Biochemist: How does the starting minibinder sit on its target, a pyridoxamine 5'-phosphate oxidase family protein from Myxococcia?

Target: MRLAANTDSGFPVILSLWFLEEDGQLLAAVHRDARIANRLKTDPRCAFEIAPNEAPYRGVRGQAVASMTPEGASALLERLLDRYLGSGDSSLGRFLLARAEEELVVRLRPVRIASWDYGVRMKDALKR

Starting design: NDYILDSDIKKYNKNGKVTKKFAKKLEKGLKKLLKEDGINEVTEAQLETFFVLVGFDKEDVEQ

Co-folded model of the target and the binder:
Amino acid sequence: MRLAANTDSGFPVILSLWFLEEDGQLLAAVHRDARIANRLKTDPRCAFEIAPNEAPYRGVRGQAVASMTPEGASALLERLLDRYLGSGDSSLGRFLLARAEEELVVRLRPVRIASWDYGVRMKDALKR
Amino acid sequence: NDYILDSDIKKYNKNGKVTKKFAKKLEKGLKKLLKEDGINEVTEAQLETFFVLVGFDKEDVEQ
């Protein structure tokens, strides 16, 4: 997932985060001292995009409001490690889980969503 | 030693600035941990994710 967050300069920044979808919300983990954690505490409004870098080109983008809590960070980090690395029982997984008490759960509540799928577009609508 | 030391991470998190040398050390350590897990190719997006998980953003690195 790519996340766009506001900065004090008025220009946004974009970064890549591992994520999970749960009940229409997006969950990510960040270290409490990471600059993105402070940015979202200062202004919880953000934008996101979930799309592959290769065909078929499809995805979801939108605007969200972020909230953060240390509660459940270890469990979320395990779920993210399973999704993206296939297991939390790995050298990187063990290194990150040993530091899980320093992580925050970032929960994005979408307020606007749009999707696209160039592989399934209505071609009859384009023939006019 | 190519591993990432927790004391080094805590030192740089408190100071708010990250030298190019430390950023390269962090990247090298993460790549070594991934290689031990059989992952030999790391994208910039994956590296950015790992920096944030340990408390840094690429924008914190001194230019």

Structural biologist: Every structure and binding outcome here is computed, and none is measured. The binder's first helix rests Leu33 against target Leu92 and Phe95, while Asp37 hydrogen-bonds to the nearby target backbone. Its second helix sets Leu53 among target Trp18, Ala29, Leu77 and Leu96, and its acidic tail meets target Arg35.

Biochemist: Do the binder edits Thr49Ile and Val54Leu strengthen or weaken the complex?

Structural biologist: They are predicted to strengthen it, making this the current lead. Both lie in the second helix. Ile49 gives up a hydrogen bond to the target backbone but spreads across target Ser16, Leu17 and Trp18. Leu54 reaches beyond target Phe95 to Leu96. Extra nonpolar contact probably helps, though neither edit is isolated.

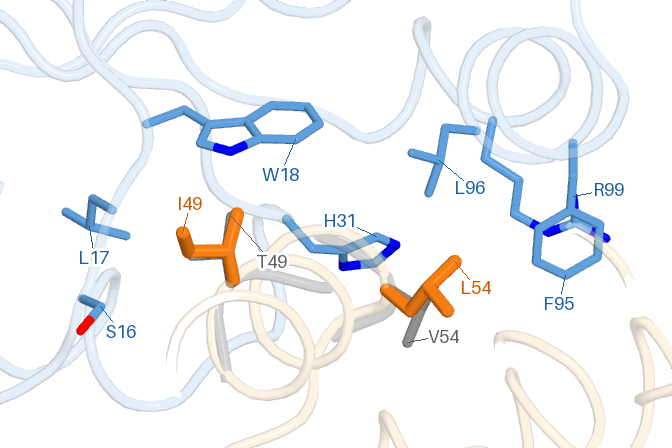
Thr49Ile and Val54Leu near target Trp18, Phe95 and Leu96, with old side chains gray, new ones orange and target residues blue. Only one of the repeated predictions is pictured each time, with dashes for its possible hydrogen bonds; the text follows the consensus of the predictions, so the two can differ.

Biochemist: Assess whether Asp37Asn with Ala45Glu damages binding.

Structural biologist: It does; predicted binding suffers. Glu45, in the second helix, gains a salt bridge to target Arg2, but Asn37 loses the hydrogen bonds to the backbone of target Ser91 and Leu92. Those residues begin a helix, where exposed amides likely prefer a negative charge.

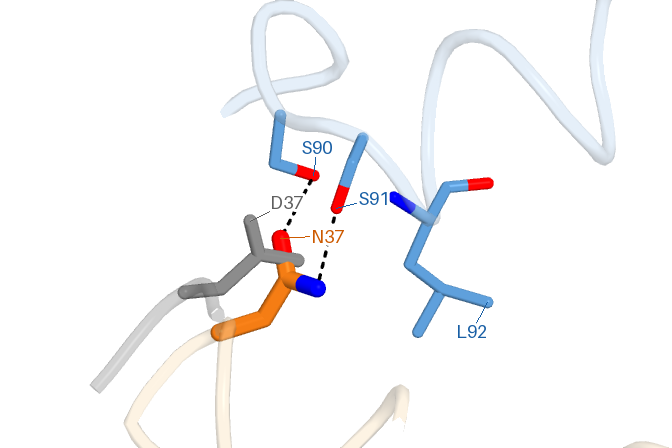
Asp37Asn beside target Ser90, Ser91 and Leu92.

Biochemist: What happens if we go with Asp37Asn, Ala45Glu and Glu59Asp?

Structural biologist: Modelled binding gets weaker. The same backbone bonds disappear despite the same new salt bridge. Tail position 59 had little contact to lose.

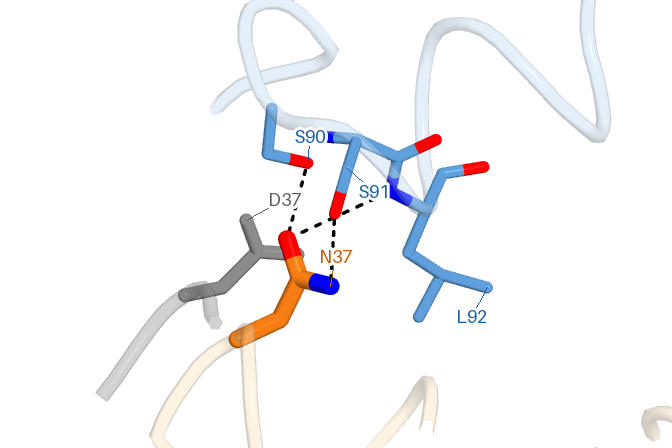
Asp37Asn near target Ser90, Ser91 and Leu92.

Biochemist: Do Glu48Gln and Asp60Tyr strengthen or weaken the complex?

Structural biologist: Neither, by prediction, so the current lead stays. In the second helix, Gln48 still touches target Leu15 and bonds to the backbone of Ser16. Tyr60 forfeits the tail's salt bridge to target Arg35, suggesting that neither charge is essential.

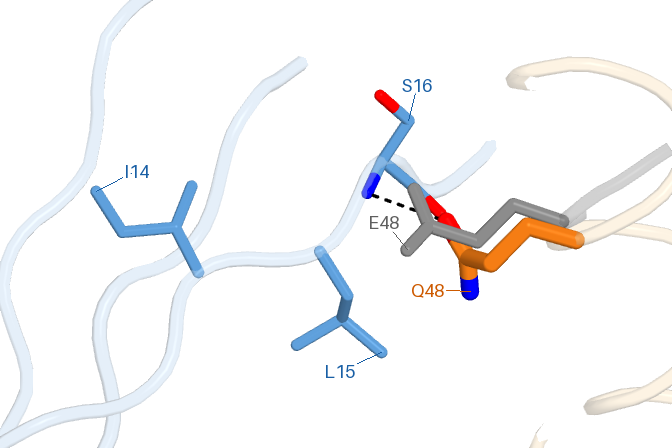
Glu48Gln beside target Leu15 and Ser16.

Biochemist: Assess whether Lys10Pro with Val52Ala damages binding.

Structural biologist: It doesn't; predicted binding improves, and both edits carry forward. Ala52, in the second helix, loses contact with target Leu15 and Val30 but keeps its backbone bond to His31. Loop residue Pro10 has no lasting target contact, yet binder Leu5 now meets target Phe95 and Arg99. Proline may help position that loop.

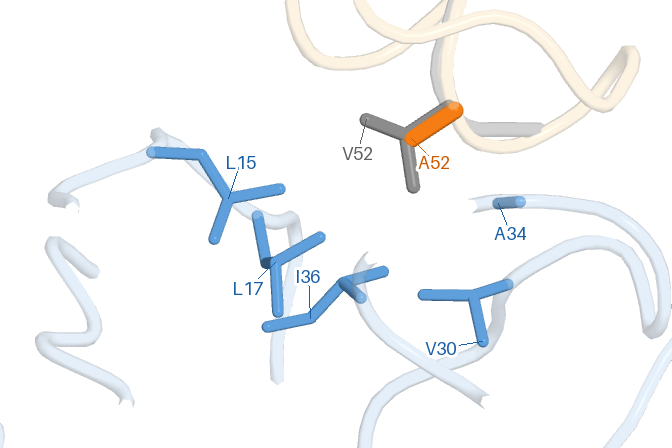
Val52Ala near target Leu15 and Val30.

Biochemist: What happens with Asp37Asn, Leu54Val and Asp57Glu?

Structural biologist: Predicted binding gets much weaker. Asn37 again drops the backbone bonds, and Val54 falls short of target Leu96. Tail residue Glu57 preserves the contacts with target Arg35, so the other two edits look likelier causes.

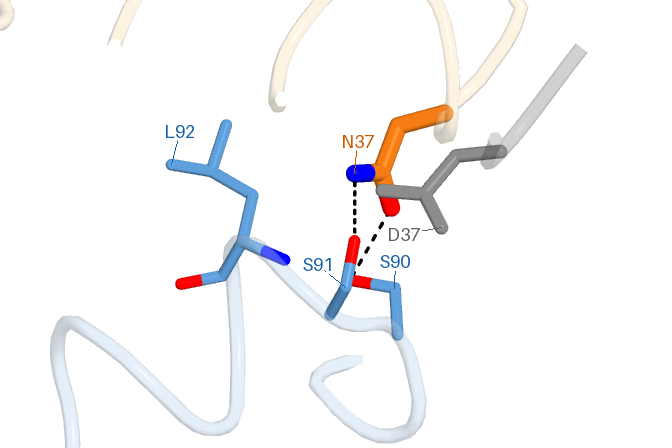
Asp37Asn alongside target Ser90, Ser91 and Leu92.

Biochemist: Do Leu30Met and Asp37Tyr strengthen or weaken the complex?

Structural biologist: They weaken it greatly in the prediction, leaving no reliable placement. First-helix Leu30 lay against target Phe95, and a bulky tyrosine probably cannot reproduce Asp37's backbone bonds.

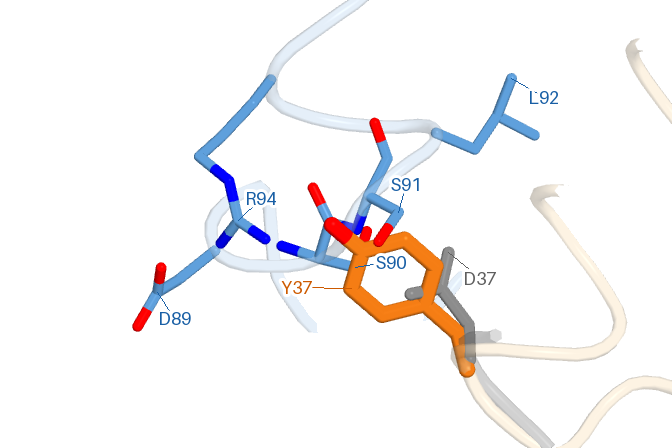
Asp37Tyr, overlaid on the earlier pose, near target Ser90, Ser91 and Leu92.

Biochemist: Assess whether Leu33Val, Phe50Val and Leu53Val damage binding.

Structural biologist: They do; predicted binding suffers severely, and the binder's position becomes uncertain. The original residues, spanning both helices, together covered target Trp18, Leu92, Phe95 and Leu96. Valines have less reach and favor helices less, and either effect could matter.

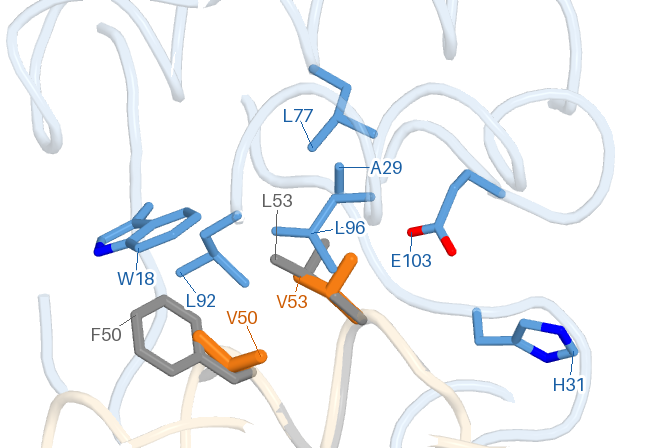
Phe50Val and Leu53Val with target Trp18, Leu92 and Leu96.

Biochemist: What happens if we choose Leu53Ala and Leu54Pro?

Structural biologist: Expected binding falls sharply, with no dependable arrangement. Alanine removes most of the side chain that met target Trp18 and Leu77, while proline probably distorts the helix facing target Phe95 and Leu96.

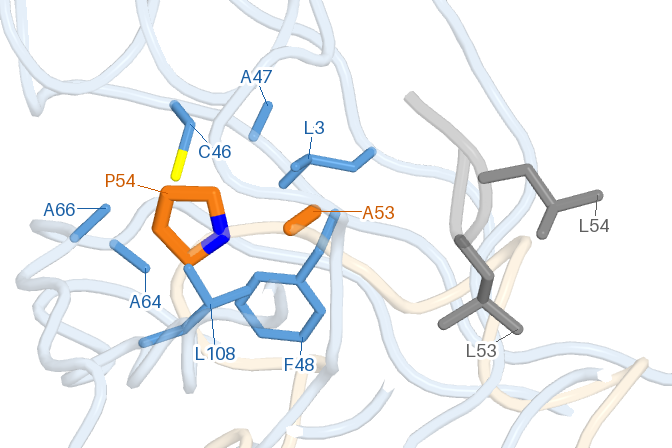
Leu53Ala and Leu54Pro, overlaid on the earlier pose, with target Cys46, Phe48 and Leu108.

Biochemist: Do Asp37Trp and Glu48Ser strengthen or weaken the complex?

Structural biologist: The predicted complex is far weaker, and its geometry is unclear. Both acids hydrogen-bonded to the target backbone; tryptophan may be too large to substitute, and serine too short.

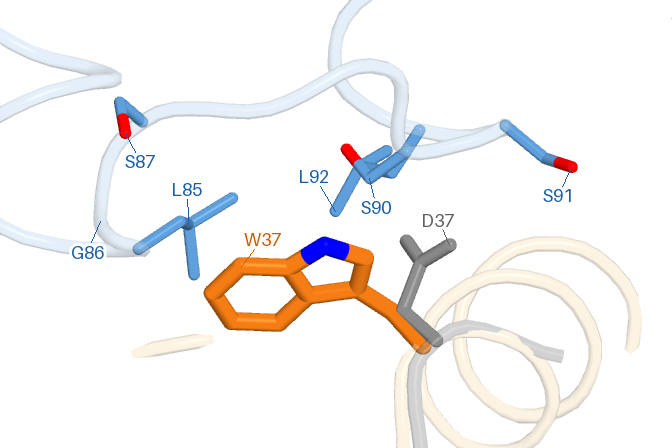
Asp37Trp with target Leu85, Ser90 and Ser91.

Biochemist: Assess whether Ile49Ala with Asp57Ser damages binding.

Structural biologist: It does; modelled binding suffers badly. Ala49 no longer reaches target Ser16, Ser57 lets go of target Arg35, and binder Leu53 loses target Trp18. Shrinking position 49 may loosen the surrounding packing.

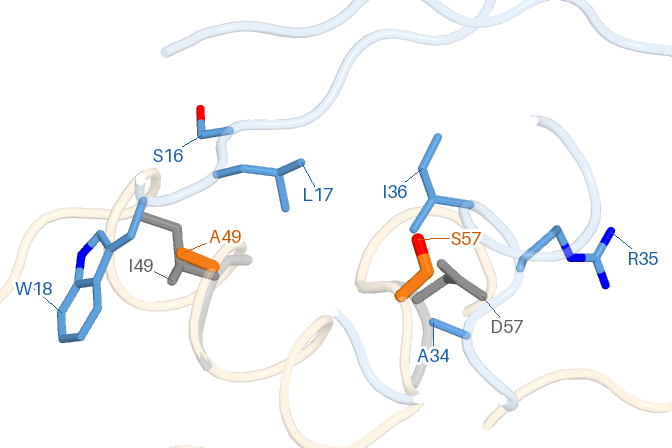
Ile49Ala and Asp57Ser near target Ser16, Trp18 and Arg35.

Biochemist: What happens with Glu48Met, Leu53Tyr and Leu54Tyr?

Structural biologist: Predicted binding gets far weaker, and no trustworthy fit emerges. Methionine cannot make glutamate's bonds to target Ser16, and two tyrosines probably crowd the space the leucines filled around target Leu96.

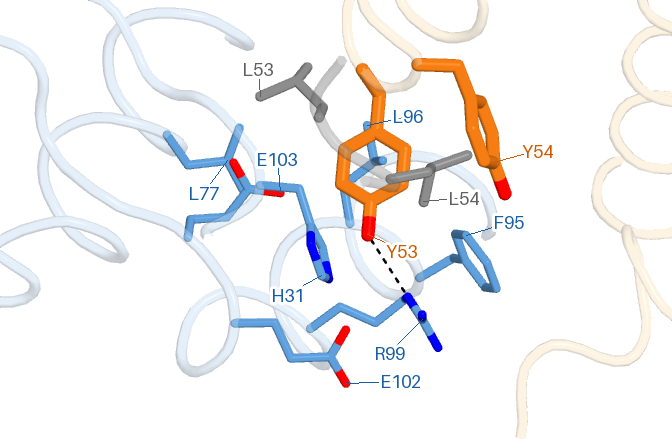
Leu53Tyr and Leu54Tyr with target Leu77, Phe95 and Leu96.

Biochemist: Do Leu5Trp and Asp60Trp strengthen or weaken the complex?

Structural biologist: They are expected to weaken it. Trp5 touches target Phe95 and Arg99, as leucine did, while Trp60 stays against target Arg35 without the salt bridge. Losing that bridge was tolerated earlier, so the contacts don't fully explain this step.

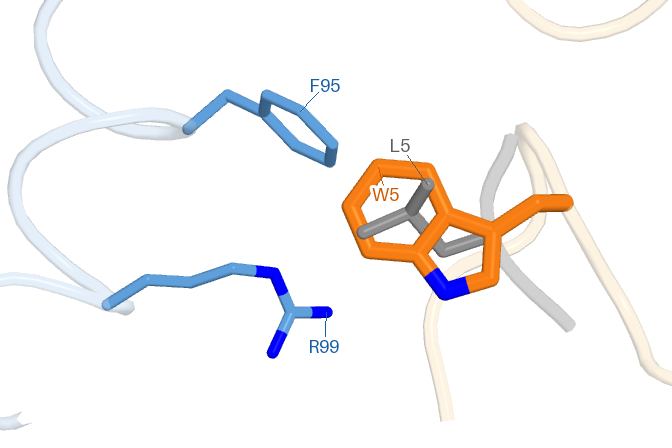
Leu5Trp beside target Phe95 and Arg99.

Biochemist: Assess whether Ile49Val with Asp57Ser damages binding.

Structural biologist: It doesn't; predicted binding is stable, and the current lead stays. Val49 retains target Ser16, Leu17 and Trp18, though Ser57 only grazes target Arg35. The Ile49Ala variant also carried Ser57, so its large drop relative to this one traces to position 49, where a branched side chain seems valuable.

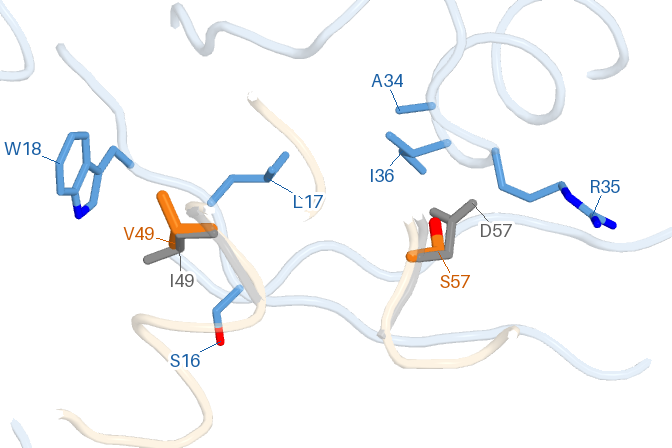
Ile49Val and Asp57Ser near target Ser16, Trp18 and Arg35.

Biochemist: What happens if we go with Leu33Ser and Glu48Tyr?

Structural biologist: Computed binding drops steeply. Ser33 loses target Phe95 and scarcely reaches Ser91 and Leu92, while Tyr48 loses the bonds to target Ser16. Binder Glu36 and Asp37 each shed a bond to target Ser91, suggesting that Leu33 steadies its polar neighbors.

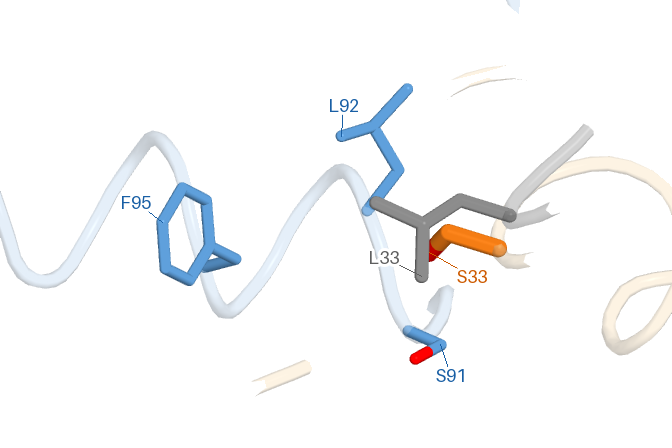
Leu33Ser beside target Ser91, Leu92 and Phe95.

Biochemist: Do Asp37Ser and Phe50Met strengthen or weaken the complex?

Structural biologist: They weaken the modelled complex. Met50 keeps phenylalanine's partners, target Trp18 and Leu92, but Ser37 trades its hydrogen bonds for contact with target Leu85. That trade seems the likelier cost.

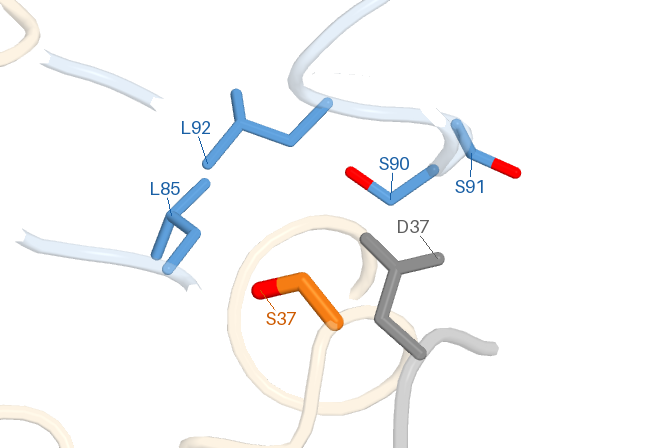
Asp37Ser near target Leu85, Ser91 and Leu92.

Biochemist: Assess whether Val18Ile, Ala52Val and Glu59Asp damage binding.

Structural biologist: They don't; predicted binding improves, and this becomes the current lead. Val52 recovers target Val30, and binder Glu48 recovers target Leu15, although binder Asp57 leaves target Arg35. Loop residues Ile18 and Asp59 make little or no target contact. Both directions of the swap at 52 accompany gains, so valine cannot simply take the credit.

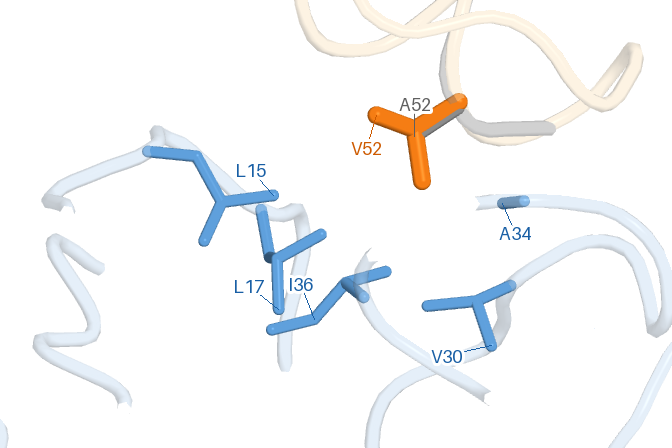
Ala52Val near target Leu15 and Val30.

Biochemist: What happens with Asp37His, Glu48Met and Val52Leu?

Structural biologist: Predicted binding gets weaker. His37 bonds to target Leu85 and Ser90 instead of Ser91 and Leu92, Met48 loses the bonds to target Ser16, and Leu52 shifts from target Val30 to Leu15. The new contacts apparently fail to compensate.

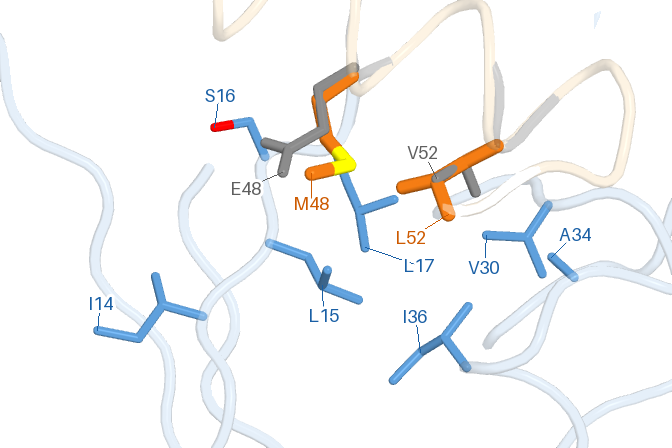
Glu48Met and Val52Leu near target Leu15, Ser16 and Val30.

Biochemist: Do Leu53Arg and Gly55Tyr strengthen or weaken the complex?

Structural biologist: They are predicted to weaken it drastically, leaving the binder without a credible position. Arginine would bring charge into leucine's nonpolar pocket, and tyrosine may crowd the loop where glycine skimmed target His31, Asp33 and Ala34.

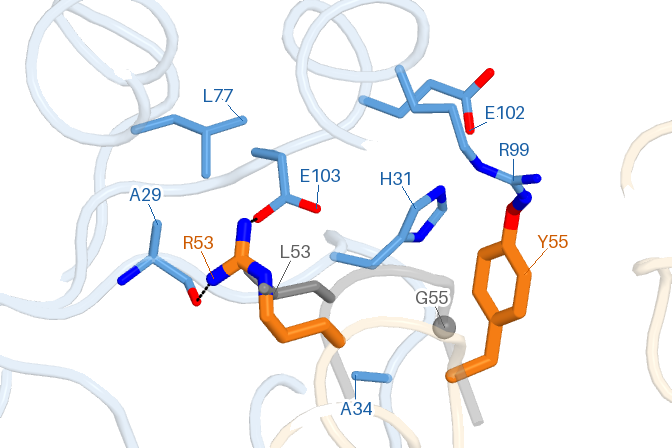
Leu53Arg and Gly55Tyr with target Ala29, His31 and Leu77.

Biochemist: Which design comes out best overall?

Structural biologist: The one carrying Lys10Pro, Val18Ile, Thr49Ile, Val54Leu and Glu59Asp, with position 52 back to valine. It is predicted to bind far better than the start, with a confidently modelled interface.

Final design: NDYILDSDIPKYNKNGKITKKFAKKLEKGLKKLLKEDGINEVTEAQLEIFFVLLGFDKDDVEQ

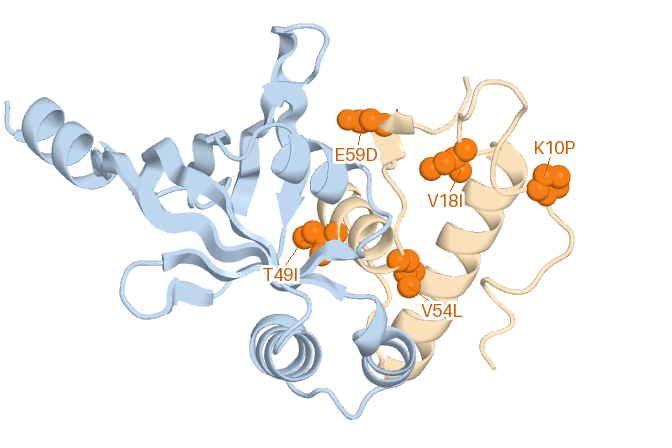
The final complex, with the target pale blue, the binder pale orange and side chains that differ from the start as orange spheres.

Biochemist: What does this target want from a binder?

Structural biologist: The predictions favor a fitted nonpolar core flanked by hydrogen bonds. Binder Leu33, Phe50, Leu53 and Leu54 cover the surface around target Trp18, Leu92, Phe95 and Leu96, while isoleucine or valine at 49 lies along target Ser16 to Trp18. On one flank, Asp37 bonds to the backbone of target Ser91 and Leu92; every step replacing it fares worse, though always alongside other edits. On the other, glutamate or glutamine at 48 bonds to target Ser16.

Position 52 accepts alanine or valine, and the tail's contacts with target Arg35 seem more negotiable. The predictions argue against alanine at 49 and, from combined edits, against giving up the flanking hydrogen bonds, shrinking the core leucines, or introducing arginine at 53, proline at 54 or tyrosines at both.